Side-chain changes in a minibinder against acetolactate synthase small subunit

The target was the small subunit of acetolactate synthase.

Target sequence: MRPHTISVLVENRPGVLSRVAGLFTRRGFNIESLAVGTCEEPGMSRITAVVIADDEIIEQVKKQLNKLINVIKVSDITYTEHVAREIALIKVAAEPGSSRAEVMQLADNFRARIIDVGTRTVILEVTGDTGKIDALEKLLHQYGIKELVRTGKIAMPRGSKTISSKK

Starting binder sequence: SNNRFYVFIQMIDDYTVEVSGTVRHDNPEVARRSMLLLAKAADDFLERVRRVVEAGSPGRREEIEEAMDDALDDMRGVRREYEASQ

Modelled complex:
């Protein structure tokens, strides 16, 4: 049992996300994350799902996803060379002085960007895999996280392989 | 624990929105239910945005912002149920 990164290309139609999530619920799969956004083709969306399952169960999930009326293409890219990113914005307490200096050094160590400096806070932007963002969040907890927003993982295959409606 | 509940809604431009959610819970049934409820809220939101964009009215930005507020209210409800579980 391991995390699988699944890319699902769908038409933007009522209930498509509910049907995708409902399939996972009925099968008892654990969805760790679901990210949905526009893609290169108008009227379509790309879902990046991270699912904890074994390989046999994932193949059945892929088959059932392909039967859903608005699902165009399903790819399990877990074992394919791919790039994956998640973006987080973290507002953290950072009083001027040693606390702010420490927070800024942590940002540098994680290659995060300071995108706002308030009177008693800073906002960090960090991009990376889920583990990197988790680690930064854990280390920042001691200063006080005021707000946290994460996009969820998005991914695509490396090289010229493409997950699209075209072959 | 590794419990997590994050949602994100953003207007990218006058015609485009992004919605995402991450749910992890020590009880996998709580995680699956929460993800299903988030997906339902996101579907309603995206359908409402689609209708506003297709109508092309002068007030579409305000209508999308109202739809975003409503979606966030729904998702806060999901978060409360998630937090009350266990």
């Amino acid at each position: 049992m391991r995390p699988h990164t699944i890319s699902v290309l769908v038409e933007n139609r009522p209930g498509v996300l509910s049907r995708v999530a409902g399939l996972f619920t009925r099968r008892g799969f654990n969805i760790e994350s679901l990210a949905v956004g526009t893609c290169e083709e108008p009227g379509m969306s790309r879902i990046t799902a991270v699912v904890i399952a074994d390989d046999e169960i994932i193949e059945q999930v892929k088959k059932q996803l392909n039967k859903l009326i608005n699902v165009i293409k399903v790819s399990d890219i877990t074992y394919t060379e791919h790039v994956a990113r998640e973006i987080a914005l973290i507002k953290v307490a950072a009083e001027p002085g040693s606390s702010r200096a420490e927070v800024m050094q942590l940002a540098d160590n994680f290659r995060a960007r300071i995108i706002d400096v308030g009177t008693r806070t800073v906002i960090l932007e960090v991009t990376g895999d889920t583990g990197k963002i988790d680690a930064l969040e854990k280390l920042l907890h001691q200063y006080g996280i005021k707000e946290l927003v994460r996009t969820g993982k998005i991914a695509m295959p490396r090289g010229s392989k493409t997950i699209s409606s075209k072959k | 624990s590794n419990n997590r509940f994050y949602v994100f809604i953003q207007m990218i431009d006058d015609y485009t929105v992004e919605v995402s959610g991450t749910v992890r819970h020590d009880n996998p049934e709580v995680a699956r239910r929460s993800m299903l409820l988030l997906a339902k809220a996101a579907d309603d939101f995206l359908e409402r945005v689609r209708r506003v964009v297709e109508a092309g009215s002068p007030g579409r930005r305000e209508e999308i912002e109202e739809a975003m507020d409503d979606a966030l209210d729904d998702m806060r409800g999901v978060r409360r149920e998630y937090e009350a579980s266990q």

All structures and effects on binding described here were computed, and none was tested by experiment.

The first mutant changed G to F at position 21, in the binder's second strand, and the modelled interface deteriorated. G21 had formed a backbone hydrogen bond with target L34, of the kind that joins neighbouring strands in a sheet. With phenylalanine there, the binder could not be placed reliably on the target. A large ring may have been hard to accommodate in these surroundings, where there had been no side chain. The starting design was kept.

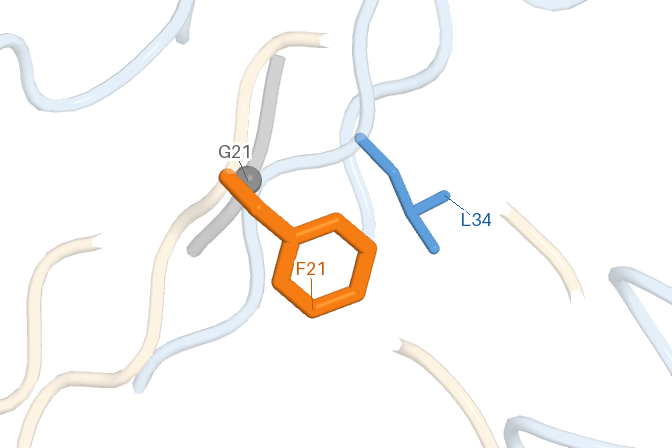
G to F at binder position 21, overlaid on the earlier pose near target L34, with the old residue in gray, the new side chain in orange and the target in blue. Only one of the repeated predictions is pictured each time, with dashes for its possible hydrogen bonds; the text follows the consensus of the predictions, so the two can differ.

A to Q at position 42, in the binder's first helix, was predicted to be deleterious. The alanine had only grazed target L17, and the mutant had no dependable binding arrangement. Glutamine is longer and polar, so it may have been poorly suited to a spot beside a hydrophobic side chain. The mutation was dropped.

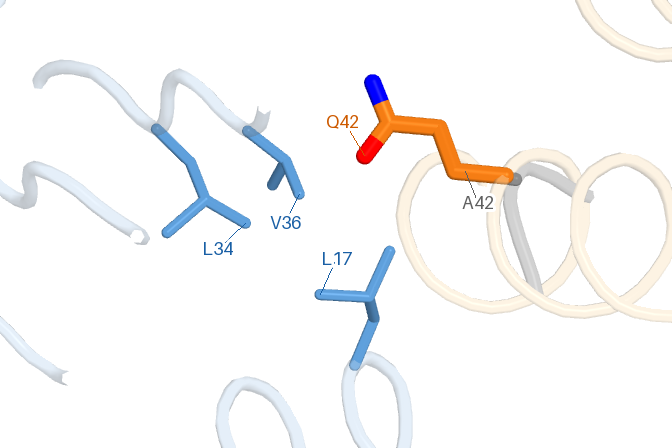
A to Q at binder position 42, overlaid on the earlier pose with target L17, L34 and V36.

With R to V at position 32, in the same helix, the modelled interface deteriorated. Binder R32 had lain against target T25, G28 and F29 and hydrogen-bonded to the backbone of G28. Valine has neither the reach of arginine nor a side-chain hydrogen-bond donor, which could explain why the mutant's placement was uncertain. The starting sequence remained the best design so far.

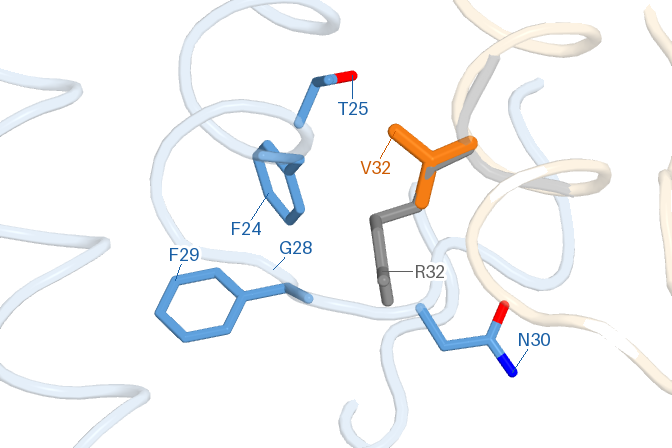
R to V at binder position 32, overlaid on the earlier pose with target T25, G28, F29 and N30.

The next mutant combined Y to E at position 6 with F to Q at position 8, both in the binder's first strand, and was predicted to be neutral. Binder Y6 had rested against target L148 and R150 and hydrogen-bonded to E137. The glutamate kept that packing and bonded to the backbone of R150 instead. Binder Q8 touched target V149 and T151, as the phenylalanine had, while binder S20 lost its hydrogen bond to the backbone of T151. This patch apparently accepted polar side chains in place of the rings, although opposing effects of the two mutations could have cancelled. Neither was carried forward.

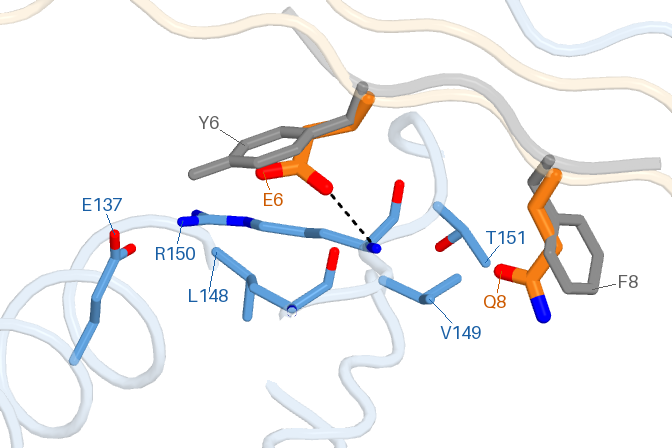
Y to E at binder position 6 and F to Q at position 8, with target E137 and L148 to T151.

The modelled interface improved with T to N at position 16, in the binder's second strand. Both threonine and asparagine packed against target T38, so the contacts offered no clear explanation. This mutant became the best design so far.

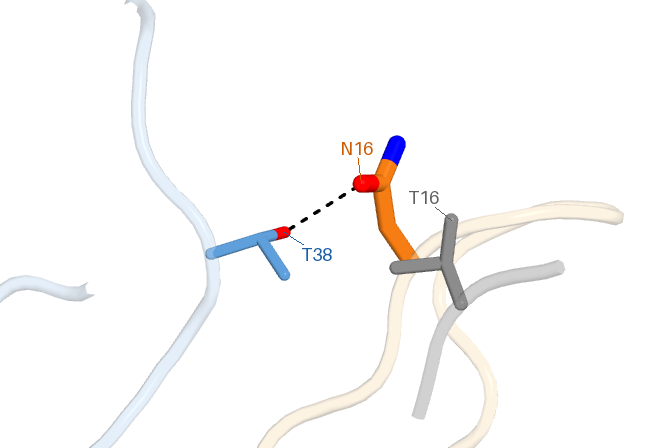
T to N at binder position 16, beside target T38.

G to F at position 21 was then made in the design carrying N16, where it was predicted to be strongly deleterious. The glycine had again paired with the backbone of target L34, and again the mutant could not be positioned with confidence. Asparagine at position 16 had evidently not helped the binder accommodate the ring, and the mutant was set aside.

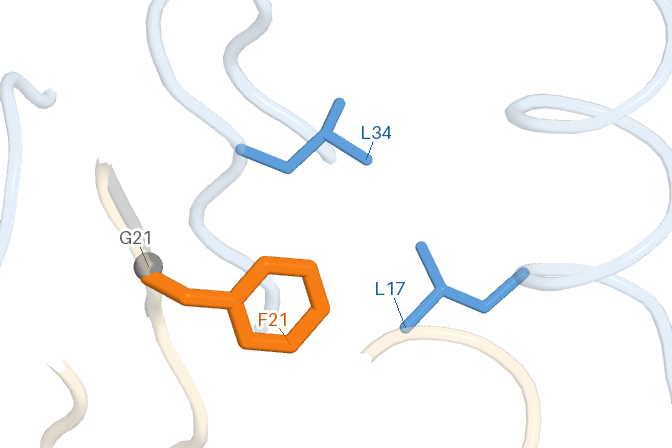
G to F at binder position 21, with target L17 and L34.

V to W at position 17 was next combined with G to F at position 21, and the modelled interface improved greatly. In the binder's second strand, V17 had made only glancing contact with target V36, G37 and T38. W17 packed against all of them, and its backbone formed hydrogen bonds with T38, extending the pairing between the strands. Binder F21 kept the backbone bond to target L34 and added one from its own backbone to S33. Nearby, binder T22 exchanged packing against target S33 for a hydrogen bond, and binder S20 moved its hydrogen bond from the backbone of target T151 to that of G152.

Since F21 without W17 had been deleterious in the same background, the tryptophan made the difference between the two mutants, perhaps by anchoring the strand in a position that could accept the phenylalanine. W17 was not tried alone, however, so the gain over the best design so far belonged to the pair. Both mutations were carried forward with N16.

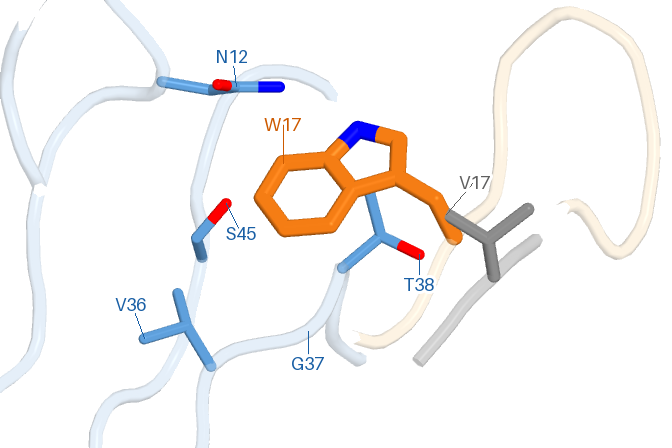
V to W at binder position 17, with target N12, V36, G37, T38 and S45.

A mutant with R to Y at position 4, in the first strand, and D to T at position 43, in the first helix, was predicted to be highly deleterious. Binder R4 had formed a salt bridge with target D134. Binder D43 had nestled against target G15 and L17, hydrogen-bonding to the backbone of L17 and S18 and to the S18 side chain. These residues lie at the start of a target helix, where exposed backbone NH groups suit a carboxylate. The mutant lacked both charges and gave no reliable complex, but the two losses could not be weighed separately. Neither mutation was kept.

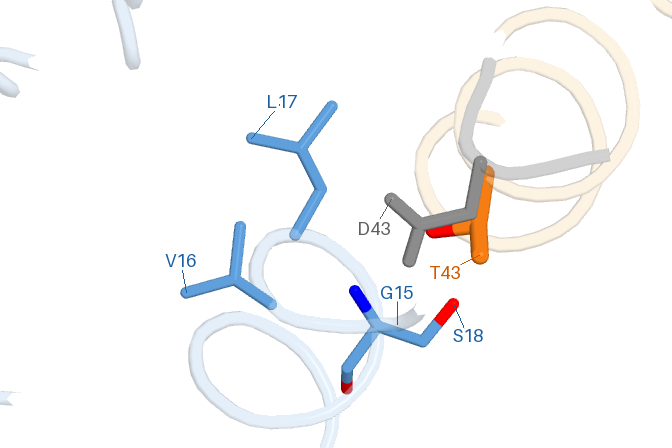
D to T at binder position 43, overlaid on the earlier pose with target G15 to S18.

P to A at position 58 left the modelled interface essentially unchanged. This position lay in a binder loop, and neither residue made lasting contact with the target, consistent with the neutral result. The proline was retained.

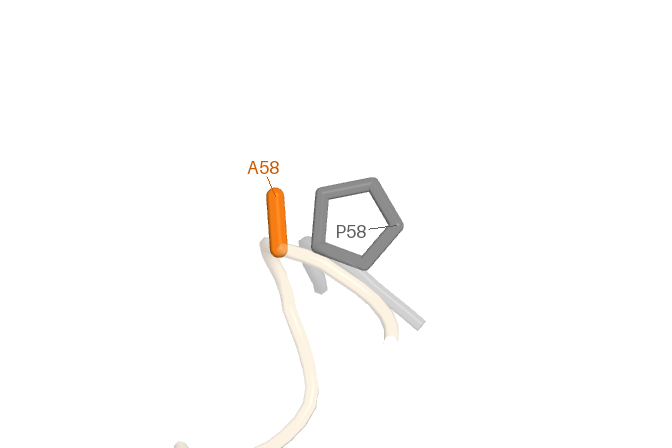
P to A at binder position 58, with no target residue close enough to be drawn.

The modelled interface deteriorated sharply when R to E at position 24 was paired with D to G at position 43. Binder R24, in the second strand, had formed a salt bridge with target E32, so a glutamate would have brought like charges together. Glycine at position 43 removed the side chain that bonded to target L17 and S18, and glycine also tends to destabilize helices. Either mutation might have accounted for the lack of a well-defined complex, and both were discarded.

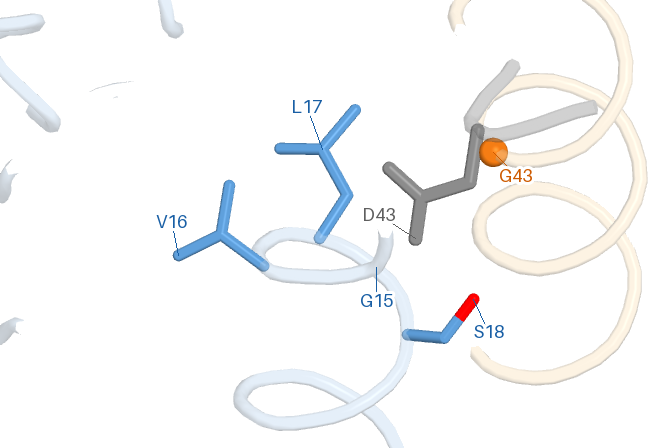
D to G at binder position 43, overlaid on the earlier pose with target G15 to S18.

F to N at position 21 was predicted to be strongly deleterious. Binder N21 preserved the backbone pairing with target L34 but lost the bond to S33. Binder T22 also lost its hydrogen bond to S33, and binder S20 switched back from target G152 to T151. Several changes that had arrived with W17 and F21 were thus undone even though W17 remained. This suggested that, with tryptophan present, the phenylalanine helped to seat the strand, probably indirectly, since its own target contacts ran through its backbone. F21 stayed.

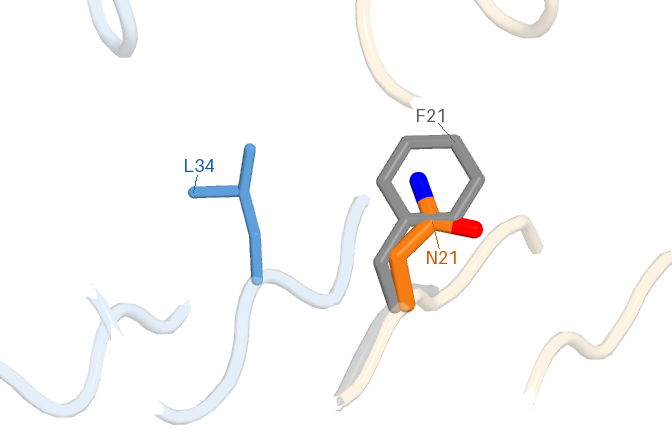
F to N at binder position 21, beside target L34.

After D to E at position 43, the modelled interface deteriorated severely. Glutamate preserved the negative charge and added only a methylene group, yet the binder no longer had a dependable placement. Charge alone was therefore insufficient. The hydrogen bonds to target L17 and S18 probably depended on the shorter aspartate holding its carboxylate at a suitable distance and angle, an inference that also fitted the mutants carrying threonine or glycine here. The best design so far kept D43.

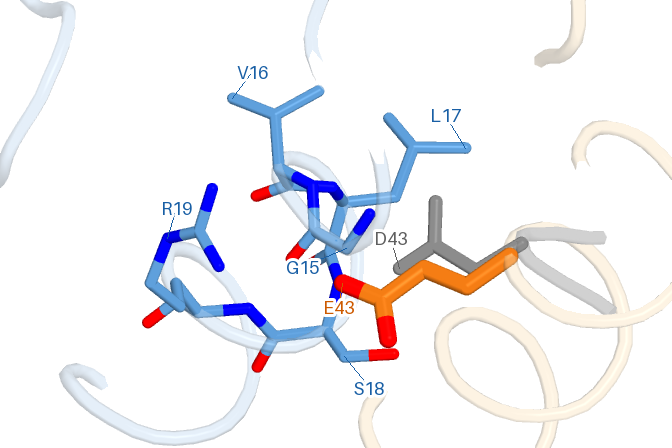
D to E at binder position 43, overlaid on the earlier pose with target G15 to R19.

Two mutations in the second strand, V to Y at position 19 and S to V at position 20, were together predicted to be highly deleterious. Binder Y19 kept the backbone bond to target V36 and added packing against it. Binder V20 still touched target A35 and also packed against T151 and G152, but it could not replace serine's hydrogen bond to the G152 backbone.

The effects spread to neighbouring residues. Binder R4 gained a salt bridge to target E137, while binder Y6 traded its bond to E137 for one to the R150 backbone and contact with V149. Binder F8 lost contact with target T151, and binder N16 lost a hydrogen bond that it made to target T38 in the best design so far. The added packing may have come at the cost of a well-aligned strand, though neither mutation could be singled out. Both were dropped.

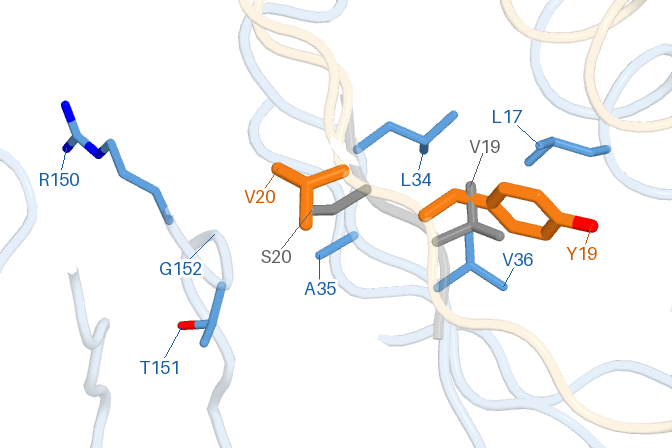
V to Y at binder position 19 and S to V at position 20, with target A35, V36, T151 and G152.

R to M at position 4 caused a large deterioration of the modelled interface. Arginine had formed a salt bridge with target D134 despite lying near the positive charge of target R150, whereas methionine scarcely reached either. Binder R24 took up a salt bridge with D134, and binder R32 gained contact with target F29 and N30. Farther away, binder N16 lost its bond to target T38, and binder W17 lost its packing against target V36 and G37. The R4 salt bridge may therefore have helped orient the whole binder, outweighing any repulsion from R150. The arginine was retained.

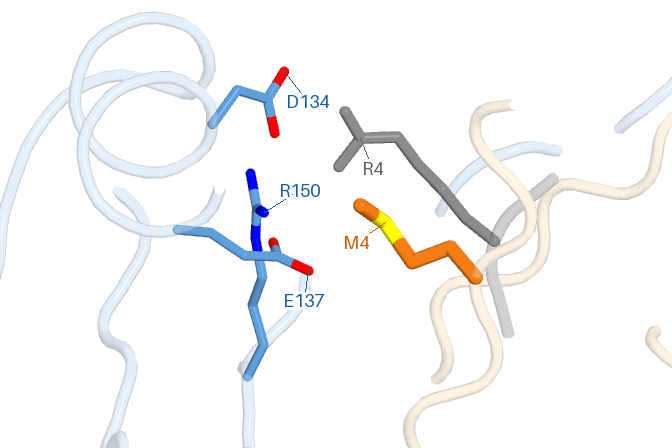
R to M at binder position 4, with target D134, E137 and R150.

V to F at position 19, together with M to L at position 35, was predicted to be strongly deleterious. Binder F19 kept the backbone bond to target V36. From the first helix, binder M35 had reached target I31, S33 and L34, but the branched leucine touched only I31. Binder T22 and D43 gained packing against target S33 and S18, respectively, while binder N16 lost its bond to target T38 and binder W17 its packing against target V36 and G37. Extra bulk at position 19, reduced reach at position 35, or both may have shifted the strand. The mutant was not kept.

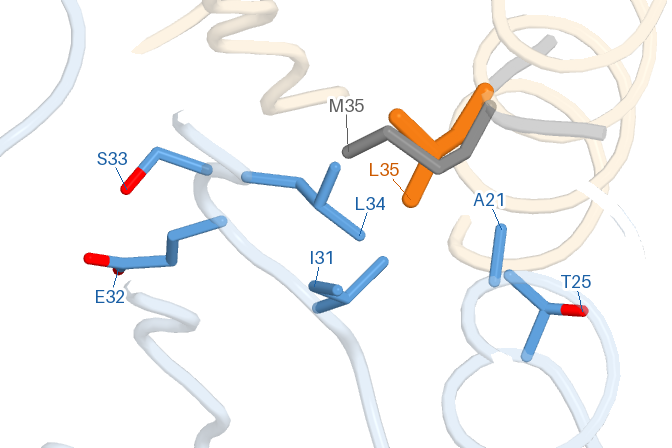
M to L at binder position 35, with target I31, S33 and L34 among the surrounding residues.

The best design overall carried T to N at position 16, V to W at position 17 and G to F at position 21. Its interface was modelled with confidence and was greatly improved over that of the starting design.

Final binder sequence: SNNRFYVFIQMIDDYNWEVSFTVRHDNPEVARRSMLLLAKAADDFLERVRRVVEAGSPGRREEIEEAMDDALDDMRGVRREYEASQ

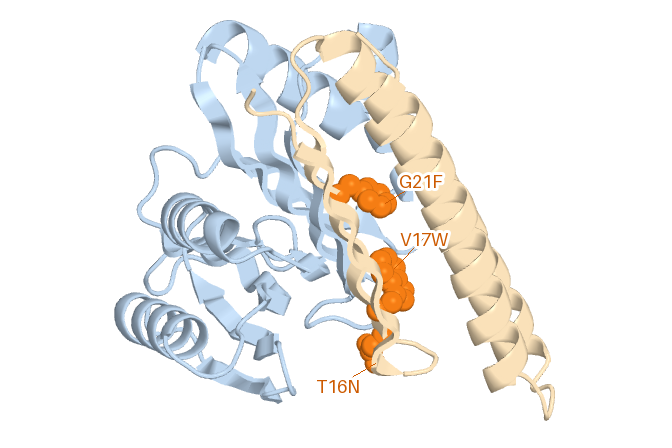
The whole final complex, with the target in pale blue, the binder in pale orange and the side chains that differ from the start as orange spheres.

For this target, the predictions favored a binder strand that paired through its backbone at positions 17, 19, 21 and 23 with target T38, V36, L34 and E32. Along that strand they preferred asparagine at position 16, a broad tryptophan ring at position 17 against target V36 to T38, and phenylalanine at position 21, which was useful only alongside the tryptophan. Around the strand they favored aspartate at binder position 43 to meet the start of the target helix, arginine at position 4 to pair with target D134, and a long hydrogen-bond donor, arginine, at position 32 to reach the backbone of target G28. Binder V19, S20, R24 and M35 were also worth keeping, though the evidence for each came only from double mutants.

The predictions argued against lengthening the acid at position 43, removing the charge at position 4, putting valine at position 32 or glutamine at position 42, and replacing F21 with asparagine. Both mutants with an aromatic residue at position 19 also fared poorly. The modelled interface was more tolerant at positions 6 and 8, which together accepted polar side chains in the starting design, and at loop position 58.